An arginine sits in a short loop between two helices of phosphoribosyl-ATP pyrophosphatase from the Terrabacteria group. That loop and the neighbouring helical surface formed the site for an antibody Fv design. Every structure and binding outcome described here was computed rather than measured.

Target: MLRELESIIQDRKTNPREGSYTTTLFNAGIHKISQKVGEEAVEVIVAALGQTRAEQIGELSDLFYHTFVLMAQLDLTLDDVEAELRKRHTR

Starting Fv: VH: QVQLVQSGAEVKKPGASVKVSCKASGYTSRHYYMHWVRQAPGQGLEWVGWINIRDGPTFYAQKFRGRVTMTRDTSISTAYMELSRLRSDDTAVYYCARSSAFDDSQRMDYWGRGTLVTVSS VL: QAVLTQPPSVSGAPGQRVTISCTGSSSNNLGGDYVHWYQQLPGTAPKLLIYGNSNRASGVPDRFSGSKSGTSASLAITGLQAEDEADYYCQSYDSSVSALVFGGGTQLTVL

Here is the predicted structure of the unmutated complex.
């Protein structure tokens, strides 16, 4: 699913759609996208400290989504992140 | 479990306005669209528009622009649809339905039970 | 505003296979966008049945299937049962008017 989400977001970057939330983020640019990542990260902490499992999963999902938008804005991919993590894990 | 609970049936005269509510159980903080879809008696489904619940933007089908207003109150997890200058052909069941703002597929995965709005002289 | 064409009705006997078509008029809707299918049992709200052309929603039996080719999509029901008697709607996005569109609906009768 996460690779599928990445593909959807990358497609929306190159193929804007009127009425799309993702398109509004790319049109607003790096500052707004970065702000959303920070906001969702805080909401994950709030959920972890006092909210239900459903709320925790929801806020994590929102954080992953906005992080993938930020990565697309920066021309970074899941493969880039996985390569770095694999480098730290093995050997 | 997501549940969408809609307000009760309404009877209105032509020229009046109606405001239908849709309360979402268990969710207030997620980025999703609340769609409104109507169905006249014996007819098919007709999309009216959506509101992005978390951020507030709206998008209306061209047929309803100028007559419809969608709002939300995130403190009580409730979306609203107001339709003005009612005509007899606005008689329909009005459904709220949810889709994720993120995947852009705009599949409506949860539906309210509908609110009957009757416009009669 | 009906941009998606469905047959008004289809029928089949218990155990049979039926298909319901959904045809777009241009690439502005079915040619480039996902198709979703909804089931509406008598007196109830619509329920998501198939999304993204071919994915079954949670709890939907595998005798329901969807497919899409070009500007045409199809819902297939095998092993037809009495409880499948309902109205079925396809839905997509029409980029020419920046709007969601539903097909006109198909009434399925189980004989």
């Amino acid at each position: 699913m996460l690779r599928e989400l990445e593909s959807i977001i990358q497609d929306r970057k190159t193929n804007p759609r009127e009425g799309s939330y993702t398109t509004t983020l790319f049109n607003a640019g790096i500052h707004k996208i970065s702000q959303k990542v920070g906001e969702e990260a805080v909401e994950v902490i709030v959920a972890a400290l006092g909210q239900t499992r459903a709320e925790q999963i929801g806020e994590l999902s929102d954080l992953f989504y906005h992080t993938f938008v930020l990565m697309a804005q920066l021309d970074l991919t899941l493969d880039d992140v996985e390569a770095e993590l694999r480098k730290r894990h093995t050997r | 479990q997501v549940q969408l609970v809609q307000s009760g049936a309404e009877v209105k005269k032509p020229g009046a306005s109606v405001k239908v509510s849709c309360k979402a159980s268990g969710y207030t903080s997620r980025h999703y669209y609340m769609h409104w879809v109507r169905q006249a008696p014996g007819q098919g489904l007709e999309w009216v528009g959506w509101i992005n619940i978390r951020d507030g933007p709206t998008f209306y089908a061209q047929k309803f622009r100028g007559r419809v207003t969608m709002t939300r109150d995130t403190s009580i997890s409730t979306a609203y649809m107001e339709l003005s200058r009612l005509r007899s052909d606005d008689t329909a069941v009005y459904y709220c339905a949810r889709s994720s703002a993120f995947d852009d597929s705009q599949r409506m995965d949860y539906w309210g039970r509908g609110t009957l709005v009757t416009v009669s002289s | 505003q009906a941009v998606l064409t469905q047959p008004p009705s289809v029928s089949g006997a218990p155990g049979q296979r039926v298909t319901i078509s959904c045809t777009g008029s241009s690439s502005n809707n079915l040619g480039g966008d996902y198709v979703h299918w909804y089931q509406q049992l008598p007196g109830t709200a619509p329920k998501l049945l198939i999304y993204g052309n071919s994915n079954r929603a949670s709890g939907v039996p595998d005798r329901f299937s969807g497919s899409k080719s070009g500007t045409s999509a199809s819902l297939a029901i095998t092993g037809l049962q009495a409880e499948d008697e309902a109205d079925y709607y396809c839905q997509s996005y029409d980029s020419s008017v920046s709007a969601l569109v539903f097909g006109g609906g198909t009434q399925l009768t189980v004989l």

Numbering is sequential along each chain. Binder residues carry VH or VL, and unprefixed residues belong to the target. In the starting model, the loop arginine, Arg17, paired with VL Asp33 and rested against VL Tyr93. VH Asp104 paired with Arg12, VH Phe102 lay against Tyr21 and Tyr65, and VH His31 and VH Arg54 faced an acidic patch around Glu40. Each round mutated the best design so far, called the reference.

In round 1, VH H31E/Y33I/D104K with VL D33Y was a predicted loss for binding. The variant could not be placed reliably. It removed the acids that had paired with Arg12 and Arg17, and put like charges at positions that had faced Arg12 and Glu40, so charge mismatch was a plausible cause.

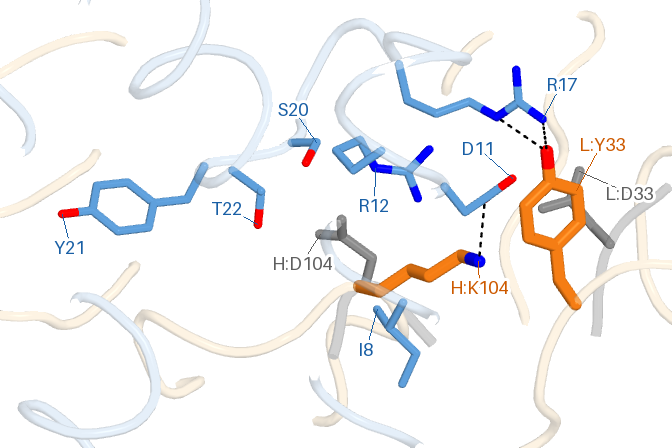
VH D104K and VL D33Y near Arg12 and Arg17, with old side chains gray, new ones orange and target residues blue. Only one of the repeated predictions is pictured each time, with dashes for its possible hydrogen bonds; the discussion ignores those that don't recur across predictions.

For VH W50S with VL Y93S, in round 2, predicted affinity was compromised. The old rings had covered Gly19 and Arg17, and no dependable arrangement emerged without them. Serines probably offered too little surface to support the loop.

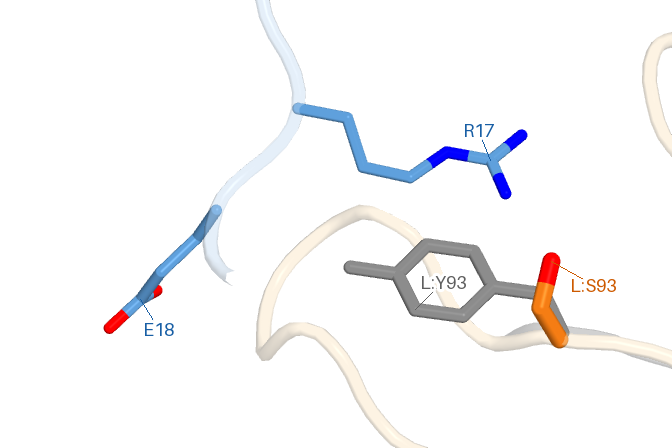
VL Y93S beside Arg17 and Glu18, with the variant overlaid on the earlier pose.

Round 3 introduced VH R30D/D103Y, and predicted binding was flat against the reference. VH Asp30 gave up only glancing contacts, while VH Tyr103 reached Met1 and Leu5, which the aspartate had not. VH Arg54 traded Asp62 for Glu39. The new hydrophobic contact brought no net benefit, and the starting design remained the reference.

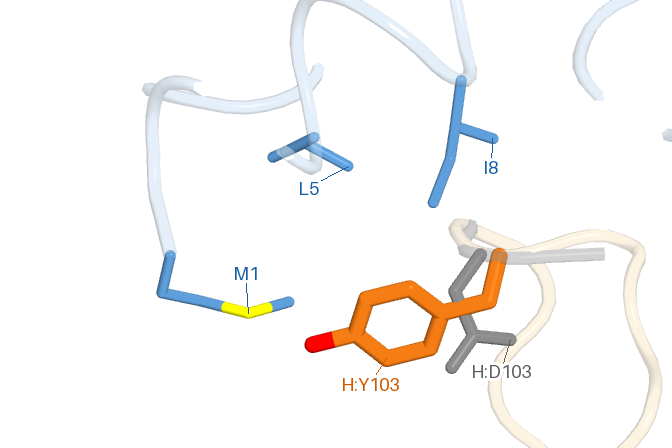
VH D103Y with Met1, Leu5 and Ile8.

In round 4, the variant was VH Y33F/W50Q/A101R/F102I, and its computed affinity increased. VH Phe33 lay against Tyr21, lacking the hydroxyl that had hydrogen-bonded to the Gly19 and Tyr21 backbone. VH Gln50 now bonded to the Gly19 backbone, where tryptophan had only packed. Because glycine has no side chain, its backbone is readily reached by an amide.

VH Arg101 extended along Tyr21, which alanine had only grazed, and VH Ile102 kept just Tyr65 from the phenylalanine's broader footprint. VH His31 left Tyr21 and bonded to Glu59 and Asp62. The fit around Tyr21 may have improved, though no single mutation could be credited. All four entered the reference.

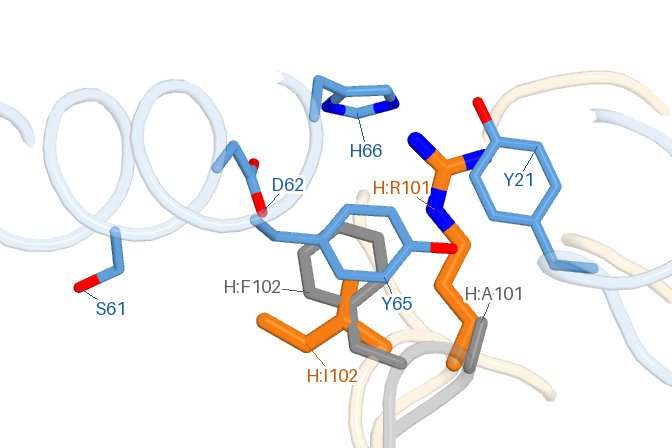
VH F102I and VH A101R among Tyr21, Asp62, Tyr65 and His66.

The round 5 variant, VH F59G/R101Y/D104I with VL Y93Q, was expected to bind far more weakly than this reference. Its position on the target was uncertain. The rings against Arg17, Glu18 and Gly19 were gone, as was the carboxylate linking Arg12 and Ser20, which probably left the loop with little support.

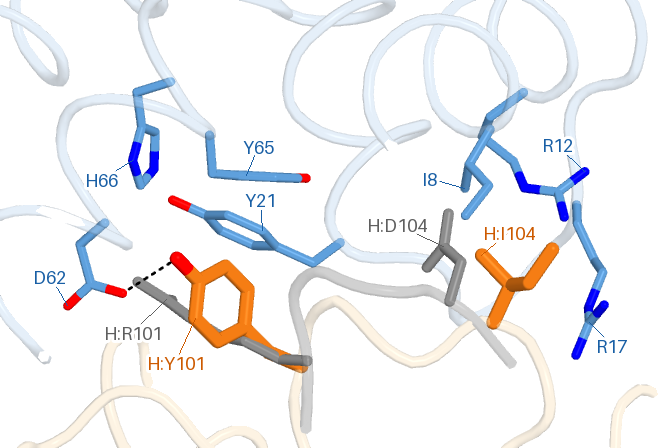
VH D104I and VH R101Y with Arg12, Arg17, Tyr21 and Tyr65.

In round 6, VH H31K/D104Y with VL D33Y/S98N amounted to a loss in modelled binding. VH Lys31 replaced histidine's hydrogen bonds with salt bridges to Glu40, Glu59 and Asp62, and VL Asn98 added a hydrogen bond to Glu18. However, the new tyrosines lay against Arg12 and Arg17 where aspartates had balanced their charges. Those lost pairings may have outweighed the additions.

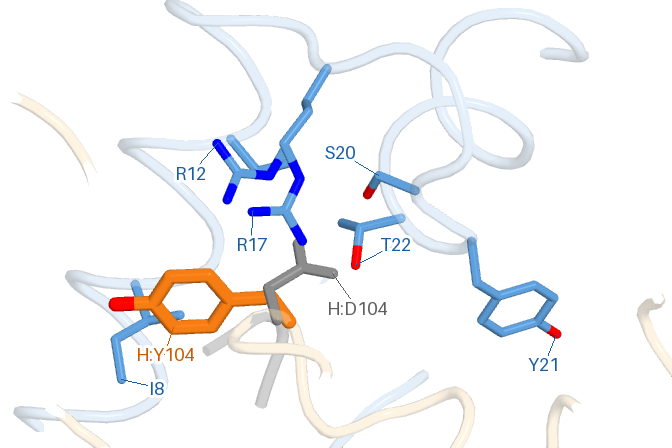
VH D104Y near Ile8, Arg12, Arg17 and Ser20.

For VH I102Y/D104Y, in round 7, expected affinity was reduced. VH Tyr102 spread beyond Tyr65 to Tyr21, Asp62 and His66. VH Tyr104 touched Ile8 and hydrogen-bonded to Asp11 and Arg12, but gave up the Arg12 salt bridge and the Ser20 bond. A wider footprint was therefore no guarantee of improvement, and the missing charge was again a suspect.

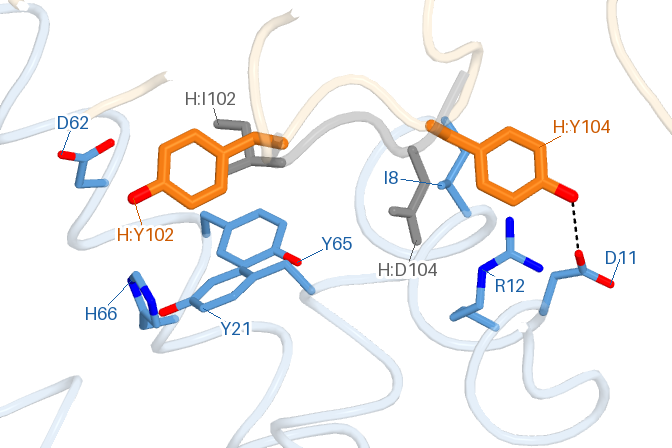
VH D104Y and VH I102Y with Asp11, Arg12, Asp62 and Tyr65.

Round 8 brought VH Y27L/D55N with VL Y93Q/S98H, and predicted binding was sharply down. No trustworthy complex was obtained. In the reference, VH Tyr27 had rested on Glu55, VH Asp55 had paired with Lys36, and the two VL residues had covered Arg17 and Glu18. Disturbing helix and loop contacts together may explain the size of the drop.

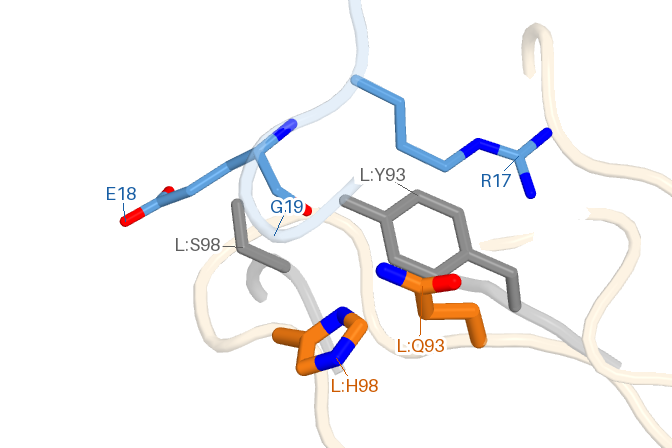
VL Y93Q/S98H beside Arg17, Glu18 and Gly19.

In round 9, the variant carried VH F59R/R101Y/D103L with VL Y93W, and its computed affinity decreased. VH Arg59 lost phenylalanine's hold on Glu18 and Gly19, while VL Trp93 engaged those residues instead of Arg17. VH Gln50 also lost its backbone bond. VH Tyr101 stayed on Tyr21 and VH Leu103 remained peripheral, so the rearranged loop contacts seemed the likelier cause.

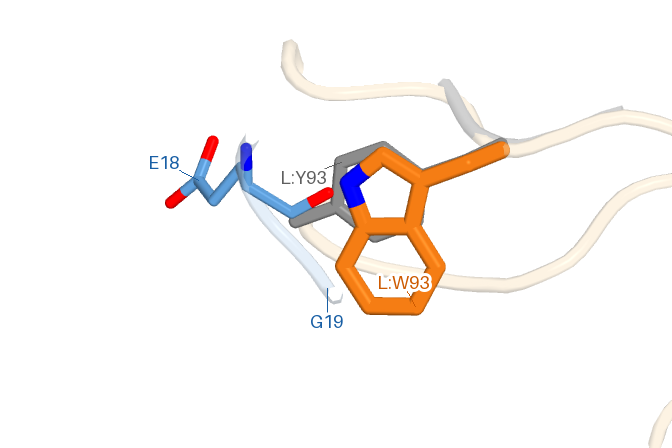
VL Y93W at Glu18 and Gly19, with the old binder overlaid on the new pose.

The round 10 variant, VH Y27M/F59K, was expected to bind much more weakly than the reference. Flexible chains replaced the rings that had met Glu55, Glu18 and Gly19, and the binding geometry was left unresolved. Lysine might look a natural partner for Glu18, but this round and the previous one suggested that a flat face suited VH position 59 better than a positive charge, although neither isolated it.

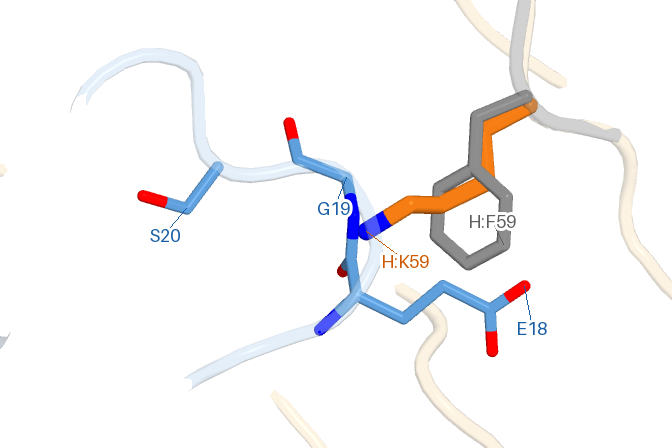
VH F59K near Glu18, Gly19 and Ser20, with the variant superimposed on the earlier pose.

In round 11, VL D33T/Y93G was a setback for predicted binding. Threonine only brushed Arg17, where aspartate had formed a salt bridge, and glycine lost the ring's contact altogether. New VH contacts with Gly58, Ser61 and Asp62 did not compensate. Since both mutations withdrew partners from Arg17, this was the most direct hint of that residue's importance.

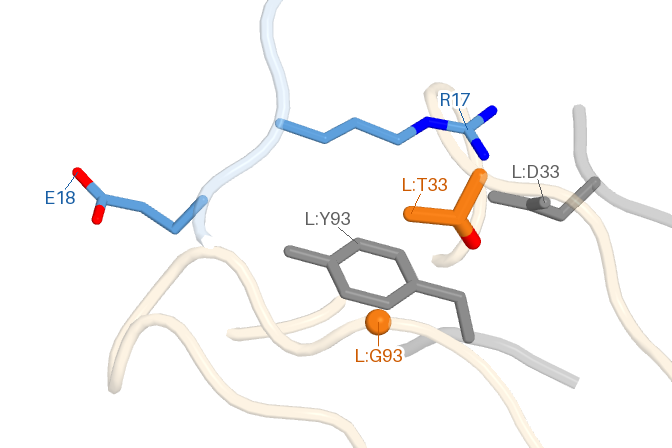
VL D33T/Y93G with Arg17 and Glu18.

For VH F33I with VL Y93D, in round 12, modelled affinity was severely compromised. The rings against Tyr21 and Arg17 were removed, and the Fv found no convincing placement. Aspartate could in principle pair with Arg17, but that possibility apparently did not make up for the lost aromatic surfaces.

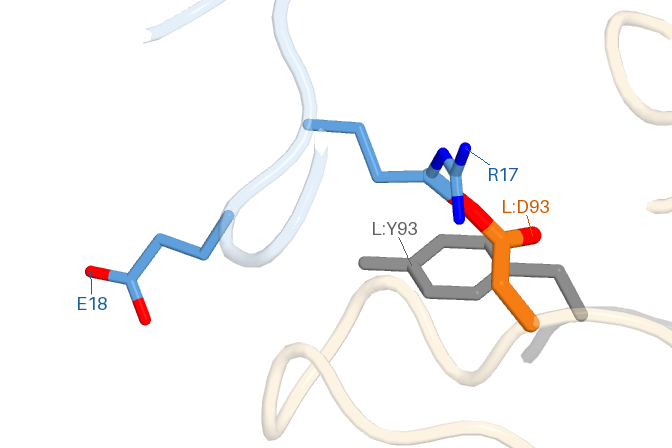
VL Y93D next to Arg17 and Glu18.

Round 13 introduced VH N52D with VL G32R, and predicted binding was up against the reference. Where glycine had made no lasting contact, VL Arg32 formed a salt bridge with Asp11 and a hydrogen bond with Asn15. VH Asp52, like the asparagine, only skimmed Tyr21. Elsewhere, VH His31 switched from Glu59 to Glu40, VH Asp55 released Lys36, and VL Ser98 left Glu18. The arginine's reach was the most visible explanation, though it was not tested alone. Both mutations were carried forward.

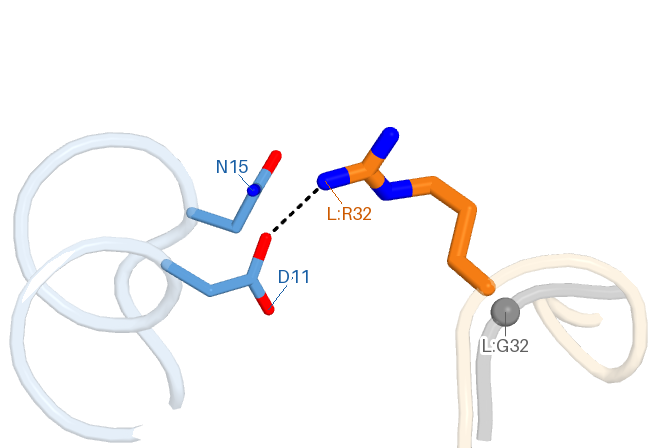
VL G32R with Asp11 and Asn15.

In round 14, the variant was VH H31T/R101W, and its computed affinity fell steeply. The shorter VH Thr31 bonded to Asp62 but lost histidine's link to Glu40. VH Trp101 covered Tyr21, Tyr65 and His66 without arginine's hydrogen bond to Tyr21. Either the lost polar contacts or the indole's bulk could have been responsible.

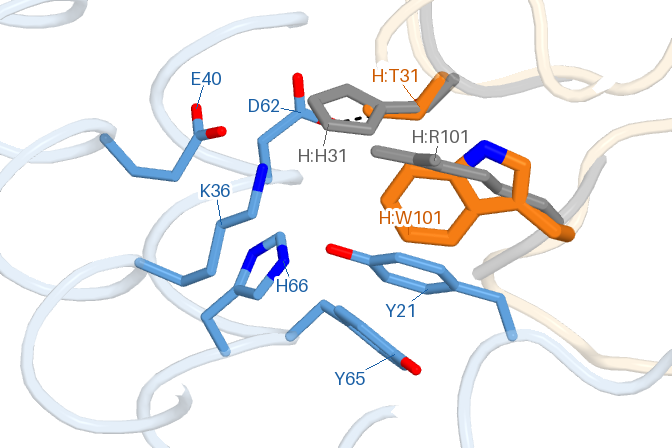
VH R101W and VH H31T among Tyr21, Glu40, Asp62 and Tyr65.

The round 15 variant, VH R101Y with VL R32K, was expected to bind about as tightly as the reference. VH Tyr101 lost the hydrogen bond to Tyr21, but packed more broadly, bonded to Asp62 and removed a positive charge near Lys36. VL Lys32 held neither Asp11 nor Asn15. A gain may have cancelled a loss, or both effects may have been small. Neither mutation was kept.

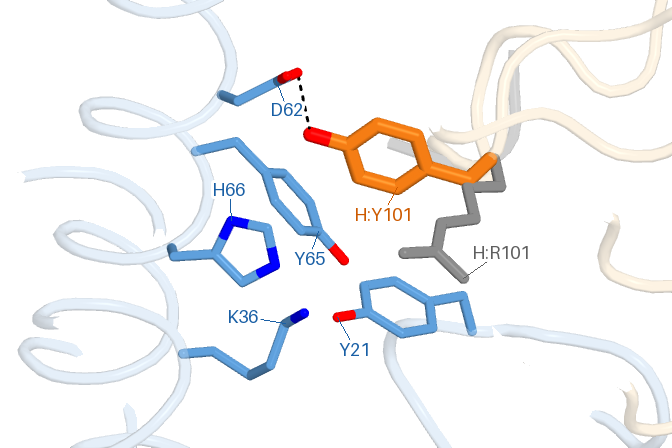
VH R101Y with Tyr21, Lys36, Asp62, Tyr65 and His66.

In round 16, VH S100D with VL N55D was a predicted gain for binding. Neither original residue had engaged the target. VL Asp55 still did not, and VH Asp100 sat near the like-charged Asp62, so their own contacts did not explain the result. The effect may have been indirect: VH His31 bonded to Glu43, VH Asp55 regained Lys36, and VH Asp104 gained a backbone hydrogen bond with Arg17. Both mutations were retained.

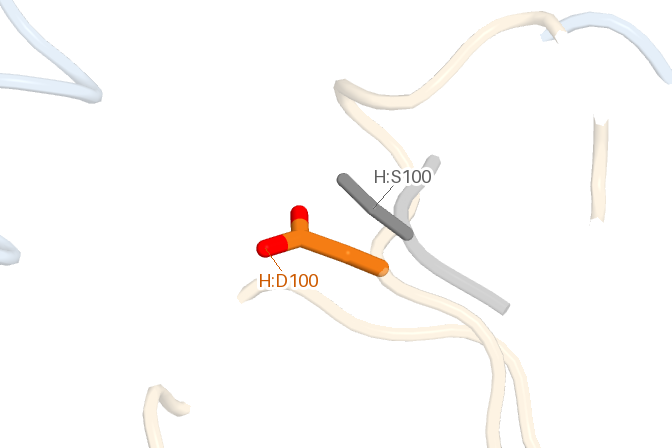
VH S100D, with no target residue near enough to be drawn.

This was the best design overall, with far better predicted binding than the start and a confidently modelled interface. It carried VH Y33F/W50Q/N52D/S100D/A101R/F102I and VL G32R/N55D.

Final Fv: VH: QVQLVQSGAEVKKPGASVKVSCKASGYTSRHYFMHWVRQAPGQGLEWVGQIDIRDGPTFYAQKFRGRVTMTRDTSISTAYMELSRLRSDDTAVYYCARSDRIDDSQRMDYWGRGTLVTVSS VL: QAVLTQPPSVSGAPGQRVTISCTGSSSNNLGRDYVHWYQQLPGTAPKLLIYGNSDRASGVPDRFSGSKSGTSASLAITGLQAEDEADYYCQSYDSSVSALVFGGGTQLTVL

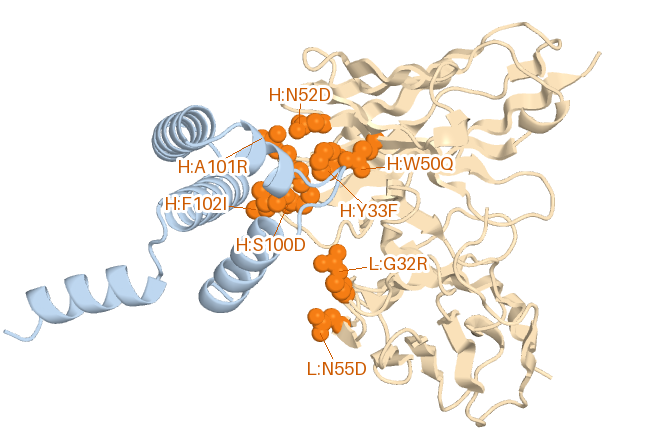
The whole final complex, with the target pale blue, the binder pale orange and side chains that differ from the start as orange spheres.

Taken together, the predictions favored acids facing the target's arginines, with VH Asp104 at Arg12 and VL Asp33 at Arg17. They favored aromatic faces along the stretch from Arg17 to Tyr21, supplied by VL Tyr93, VH Phe59 and VH Phe33, with the VH Gln50 amide on the Gly19 backbone. On the helices, they favored VH His31 and VH Arg54 toward the acidic patch, VH Asp55 toward Lys36 and a compact hydrophobe, VH Ile102, on Tyr65. Arginine suited VH position 101, where tyrosine also seemed tolerable, and VL position 32, although only its Asn15 bond persisted in the final model.

The predictions disfavored variants that replaced the arginine-facing acids, exchanged the loop-facing rings for small or charged residues, or added bulk at the expense of polar contacts. Because every round combined mutations, each preference at a single position remained an inference.